# Tuning a minibinder against a YokE-like PH domain

The target was a YokE-like PH domain-containing protein from Negativicutes, possibly a single domain of the full protein. Its site centred on a β-strand open to backbone pairing, bordered by hydrophobic side chains and polar loops.

Target sequence: MGFFSSEPKVIESPTKDFMGQHLYHLDGIGANLFVYDTCVVIDRTQGGLFNLGNRTYKIIPIKNILAIQVKSTGVTSGFLEFATYGHENTSMKGFDRTNDENNINFNSENSVNTAREIVKYLVPKIC

Starting minibinder, 67 residues: DDAEEYALSIMKRLFKKYGDYDVDVTFDGDKVKFKLRNPNGNKKYSFEVAADDQDVFEELLDIFDDD

Co-folded model of the target and the binder:
């Protein structure tokens, strides 16, 4: 990063130029989740040393989300996970969740609160 | 020349053309992989581009021309 890396970081969705401003942003461990009115975007390109998988961008239309799992932080990180037909994660283990393409891990109270707001927003749209 | 910039442009065009599909872009070493899957999961499209192959990226941009 530059000599002036202490400047405030502006978190923008990788899809802002064609989807506009996101409604919610979840700052996860190795992933950023952006929520729009019709889709969610998962950006795993900034994970650095703690990203165990490849760098990815993923767009999931909300209508393709079958279910949402959410877990608060505790002994292990909390998570938010989207189930889709193209993603069969029926036998997830803790370590494998870190590499799950539809899973966002987080470890702060602000992230837990944001994840709950996201669930509150998304559940009526998938039901 | 930047594979990420090309990939974002292609992702935009893929999403506009296949808006009902899940769109996945993976940077896997020297390759960029694109995957699309429809809502039912019974139609899947995938292709790869070498990260340094600007000619192929430019052809893909033309193929997925933005309306």
């Amino acid at each position: 990063m530059g000599f002036f890396s202490s400047e405030p970081k502006v978190i923008e969705s990788p899809t802002k130029d064609f989807m506009g401003q996101h409604l919610y942003h979840l700052d996860g461990i190795g992933a950023n989740l952006f929520v729009y009115d019709t889709c969610v975007v998962i950006d795993r390109t900034q994970g650095g040393l703690f990203n165990l998988g490849n760098r990815t961008y993923k767009i999931i239309p909300i209508k393709n989300i079958l279910a949402i799992q959410v877990k608060s932080t505790g002994v292990t990180s909390g998570f938010l996970e989207f189930a889709t037909y193209g993603h069969e994660n029926t036998s997830m283990k803790g370590f494998d969740r870190t590499n799950d393409e539809n899973n966002i891990n987080f470890n702060s109270e602000n992230s837990v609160n944001t994840a709950r707001e996201i669930v509150k927003y998304l559940v009526p749209k998938i039901c | 020349d930047d594979a990420e910039e090309y990939a974002l442009s292609i992702m935009k065009r893929l999403f506009k053309k296949y808006g009902d599909y899940d769109v996945d872009v993976t940077f896997d070493g020297d390759k960029v992989k694109f995957k699309l899957r429809n809502p039912n999961g019974n139609k899947k499209y995938s292709f790869e581009v070498a990260a340094d192959d600007q000619d192929v990226f430019e052809e893909l941009l033309d193929i997925f021309d933005d309306d």

The binder's first strand paired with target Arg55, Tyr57 and Ile59, while its first helix lay over target Phe18, Tyr57 and Ile59. All structures and outcomes here were computed predictions, and none came from an assay. Each mutant was made from the baseline, the best binder so far, and compared with it.

## 1. E4V/D28W

E4V/D28W scored below the starting design. Binder Glu4 had formed a salt bridge with target Arg55 and a hydrogen bond with target Tyr57, whereas Val4 only grazed the tyrosine. Binder Trp28 found no lasting partner. The lost polar contacts were a plausible cause, although neither change was tested alone.

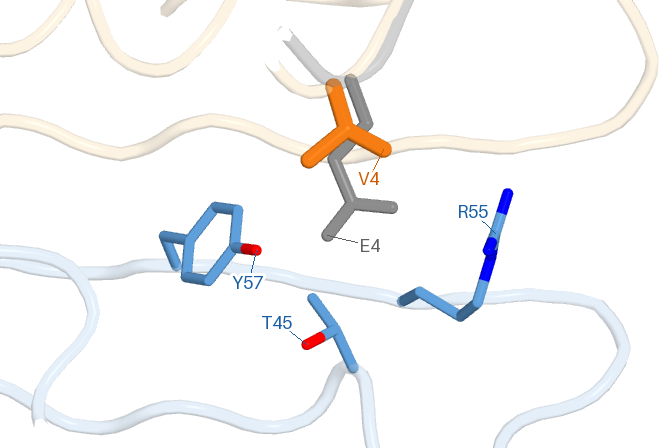
E4V beside target Thr45, Arg55 and Tyr57, with the old side chain gray, the new one orange and target residues blue. Throughout, dashed lines are the polar contacts of just the one model drawn; the discussion ignores those that don't recur across predictions.

## 2. E4L/D20A

With E4L/D20A, the modelled interaction became far weaker, and the binder could not be placed reliably. Leucine and alanine carry no charge, so neither could reproduce the salt bridges from binder Glu4 to target Arg55 and from binder Asp20 to target Lys63.

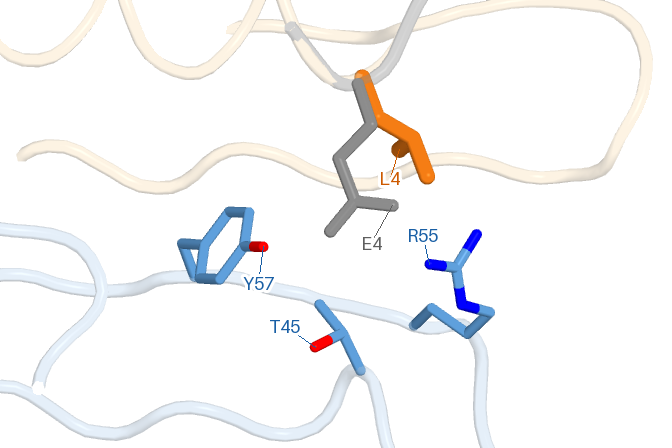
E4L overlaid on the earlier pose, near target Thr45, Arg55 and Tyr57.

## 3. L8M/D24P

L8M/D24P scored far below the baseline, leaving the binding geometry uncertain. Binder Leu8 had rested against target Tyr57, and binder Asp24 had sat near the similarly charged target Glu101. Proline removed that charge, but it lacks a backbone NH and may have distorted the pairing strand.

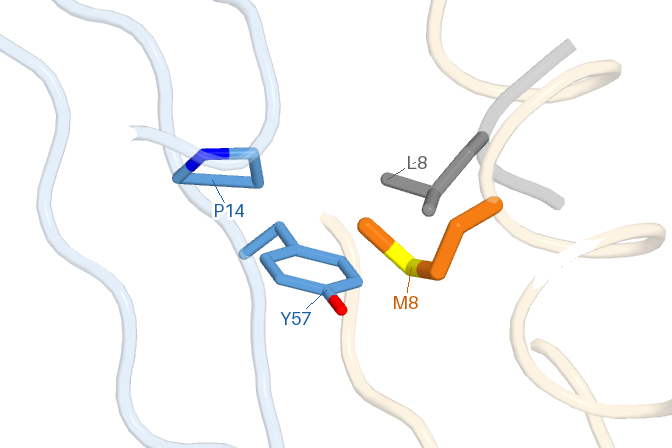
L8M superimposed on the earlier pose, beside target Pro14 and Tyr57.

## 4. L8V/Y21L

Combining L8V with Y21L greatly weakened the modelled interaction, and no dependable complex emerged. The shorter valine, which also suits helices poorly, may not have reached target Tyr57. Binder Tyr21, in a loop, had only brushed the target, so its contacts explained little.

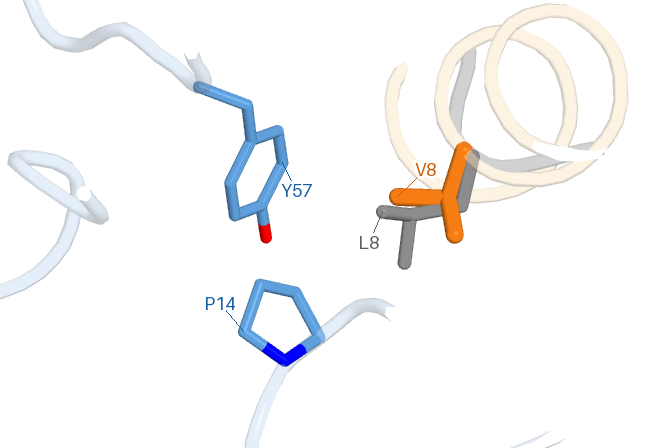
L8V on the earlier pose, with target Pro14 and Tyr57.

## 5. D22L/F27E

The D22L/F27E mutant fell far below the baseline and had no trustworthy placement. Binder Asp22 had hydrogen-bonded to target Asn64, while binder Phe27 had nestled against target Thr45, Arg55 and Tyr57. Replacing that ring with a carboxylate probably cost useful packing at the strand's end.

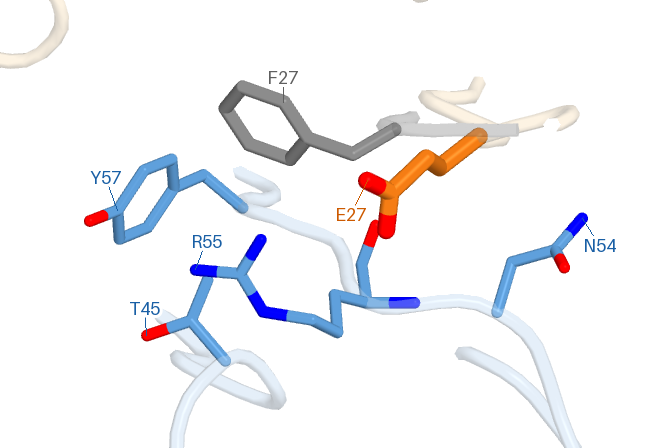
F27E overlaid on the earlier pose, among target Thr45, Asn54, Arg55 and Tyr57.

## 6. F27I/R37T

F27I/R37T made the modelled interaction weaker. Binder Ile27 kept the backbone hydrogen bond to target Arg55 but lost the ring's packing. On the binder's second strand, Thr37 lost arginine's hydrogen bond to the backbone of target Gly86. Binder Glu4 and Leu8 also released target Tyr57, and new packing by binder Met11 and Val25 apparently did not compensate.

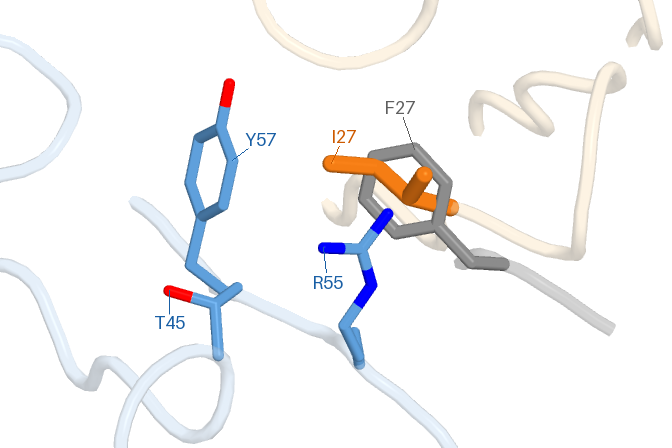
F27I with target Thr45, Arg55 and Tyr57.

## 7. F15Y/V25H

F15Y/V25H scored far lower than the baseline, without a convincing bound arrangement. Binder Phe15 had touched target Phe18, Met19 and Ile59, a hydrophobic patch where an added hydroxyl might be unwelcome. Binder Val25 had paired with the backbone of target Tyr57, and histidine may have supported that strand less well.

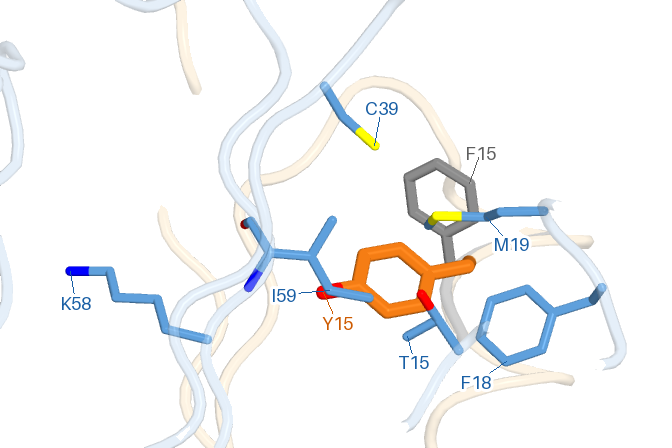
F15Y on the earlier pose, near target Phe18, Met19, Cys39 and Ile59.

## 8. L8F/V23S

Under L8F/V23S, the modelled interaction weakened sharply, and the binder's position became unclear. Binder Val23 had shared a backbone hydrogen bond with target Ile59. Serine favors strands less than valine and may have loosened this pairing; alternatively, binder Phe8 may have crowded target Tyr57.

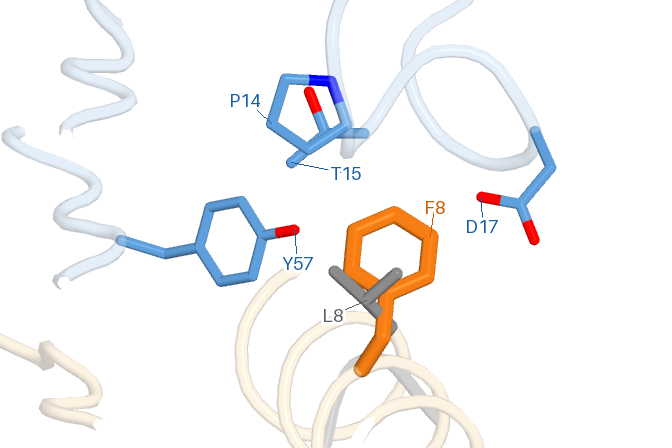
L8F superimposed on the earlier pose, beside target Pro14, Thr15, Asp17 and Tyr57.

## 9. L8E/K12E

L8E/K12E landed far below the baseline, with no reliable docking. Binder Leu8 and Lys12 had leaned on target Tyr57 and Phe18, respectively. Two carboxylates probably suited this aromatic surface poorly, especially with target Asp17 nearby.

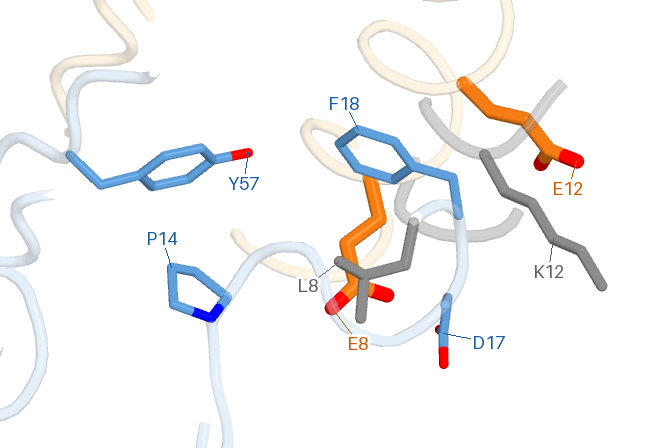
L8E/K12E with target Pro14, Asp17, Phe18 and Tyr57.

## 10. D22I/D24N

D22I/D24N scored above the starting design and became the baseline. Binder Ile22 traded a hydrogen bond to target Asn64 for packing against target Lys58, Ile60, Asn64 and Thr84. Binder Asn24 hydrogen-bonded to target Glu101, where aspartate had presented a like charge. Broader packing, relief of repulsion or both could explain the gain.

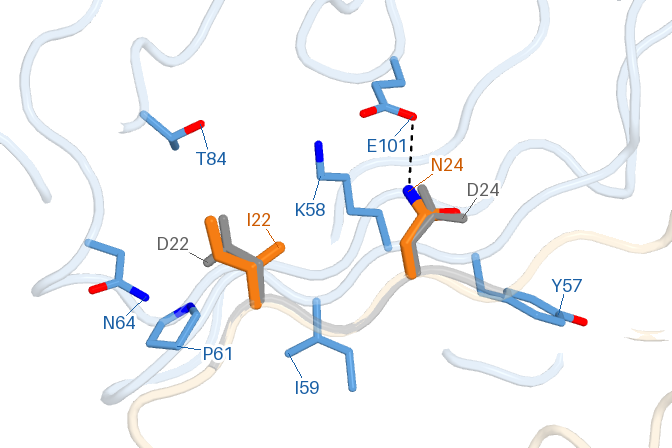
D22I/D24N near target Lys58, Asn64, Thr84 and Glu101.

## 11. L8F/F15A

Adding L8F/F15A to the new baseline weakened the modelled interaction. Binder Phe8 retained leucine's contacts with target Pro14 and Tyr57. Binder Ala15, however, gave up target Met19, Cys39, Ile59 and Pro61 and merely skimmed Phe18, making the missing ring the likelier cause.

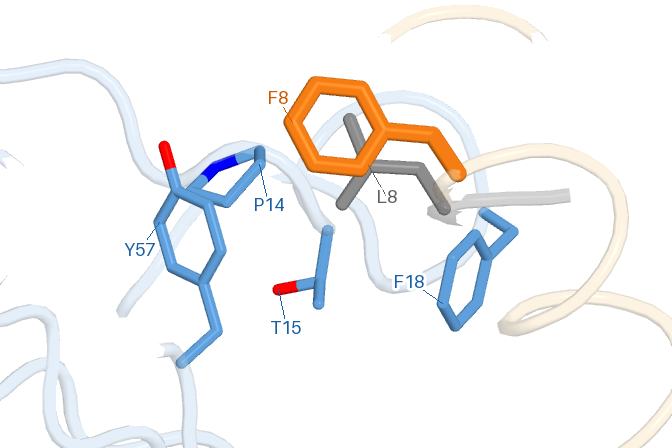
L8F with target Pro14, Thr15, Phe18 and Tyr57.

## 12. M11F/V25W

M11F/V25W scored far below the baseline and yielded no credible complex. Flexible binder Met11 had fitted among target Phe18, Tyr57 and Ile59, and binder Val25 had paired with the same tyrosine. Two rigid rings may have overfilled this space.

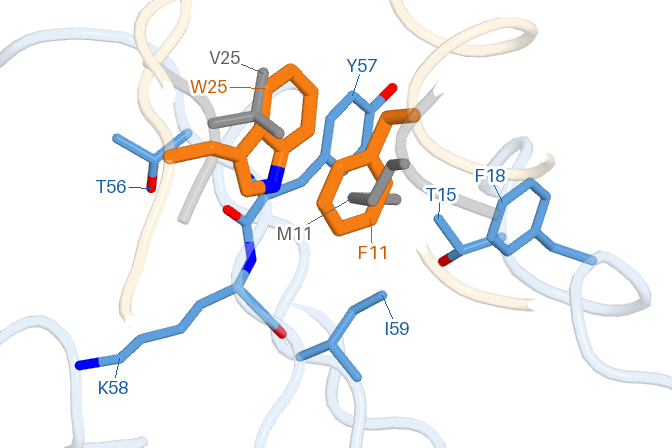
M11F/V25W overlaid on the earlier pose, near target Phe18, Tyr57 and Ile59.

## 13. V25N/D28L

The modelled interaction grew much weaker with V25N/D28L, and the pose was unresolved. Binder Asp28 had scarcely reached target Asn54, so suspicion fell on the loss of binder Val25. Asparagine, a poorer strand former, may have disturbed the pairing with target Tyr57.

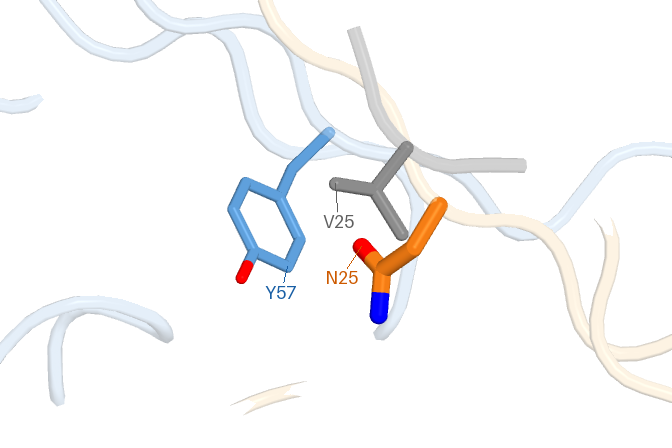
V25N beside target Tyr57.

## 14. V23I/T26D

V23I/T26D strengthened the modelled interaction, and both changes were carried forward. Binder Ile23 preserved the backbone bond to target Ile59, though not valine's packing there. Binder Asp26 still lay against target Asn54 and Thr56 and added a hydrogen bond to Asn54. That bond may have outweighed the new negative charge near target Glu101, but the two changes were never separated.

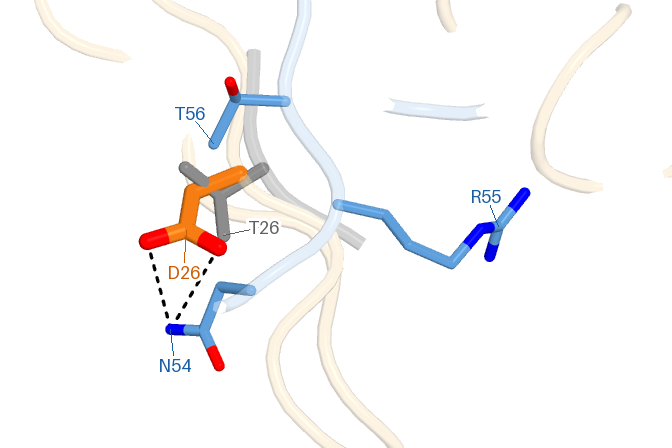
T26D with target Asn54, Arg55 and Thr56.

## 15. A3S/F27I

A3S/F27I scored far below the updated baseline and could not be positioned with confidence. Binder Ala3 had made no consistent target contact, although serine might have destabilized its helix. As in mutant 6, isoleucine probably failed to replace the packing of binder Phe27 against target Thr45, Arg55 and Tyr57.

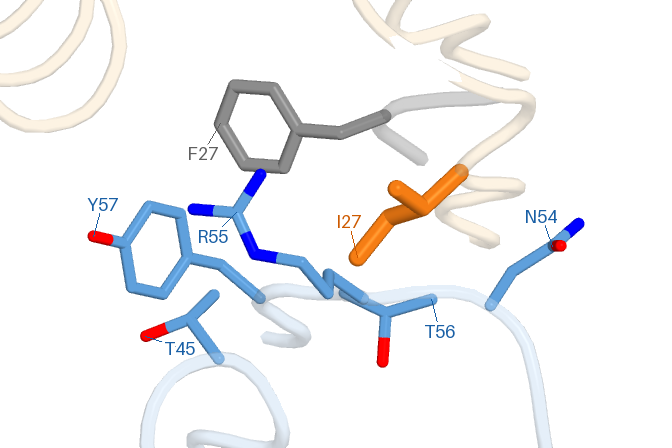
F27I on the earlier pose, near target Thr45, Arg55 and Tyr57.

## 16. E4S/I23R

E4S/I23R left the modelled interaction far weaker, with no well-defined binding mode. Serine could not supply binder Glu4's salt bridge to target Arg55. Binder Arg23 brought a long, charged side chain to the position paired with hydrophobic target Ile59, so either change could have hurt.

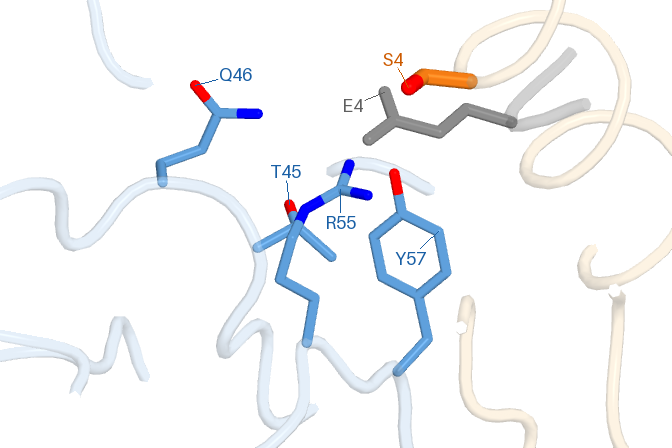
E4S superimposed on the earlier pose, beside target Thr45, Gln46, Arg55 and Tyr57.

## The final design and what the target favored

The best design, mutant 14, carried D22I/V23I/N24D/T26D. It scored far above the start and had a confidently predicted interface.

Final sequence: DDAEEYALSIMKRLFKKYGDYIINVDFDGDKVKFKLRNPNGNKKYSFEVAADDQDVFEELLDIFDDD

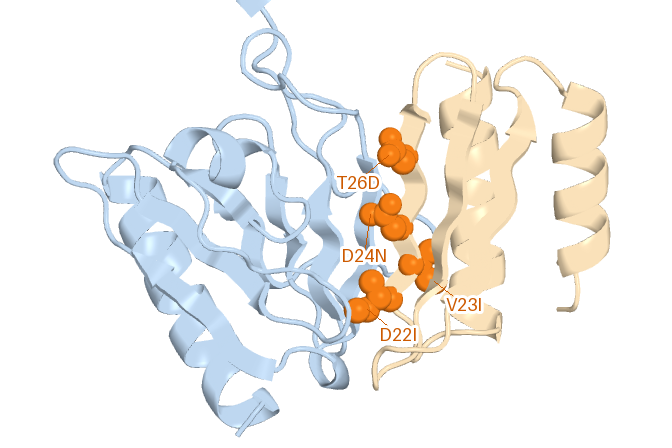
The final complex, with the target pale blue, the binder pale orange and side chains that differ from the start as orange spheres.

The predictions favored a binder strand whose positions 23, 25 and 27 paired with target Ile59, Tyr57 and Arg55. Its preferred side chains were a branched hydrophobe at 22, valine or isoleucine at 23, a neutral hydrogen-bond donor at 24 for target Glu101, valine at 25, an acceptor at 26 for target Asn54 and phenylalanine at 27.

On the binder's helix, they favored hydrophobic Leu8, Met11 and Phe15 over the target patch around Phe18, Tyr57 and Ile59. Complementary charges flanked these contacts, with binder Glu4 meeting target Arg55 and binder Lys12 meeting target Asp17.

Because changes always came in pairs, each single-position preference remained an inference. Within that limit, the predictions argued against removing the binder's charge at 4 or its rings at 15 and 27, putting acids at 8 and 12, inserting proline into the pairing strand, or placing polar or bulky residues at 23 and 25.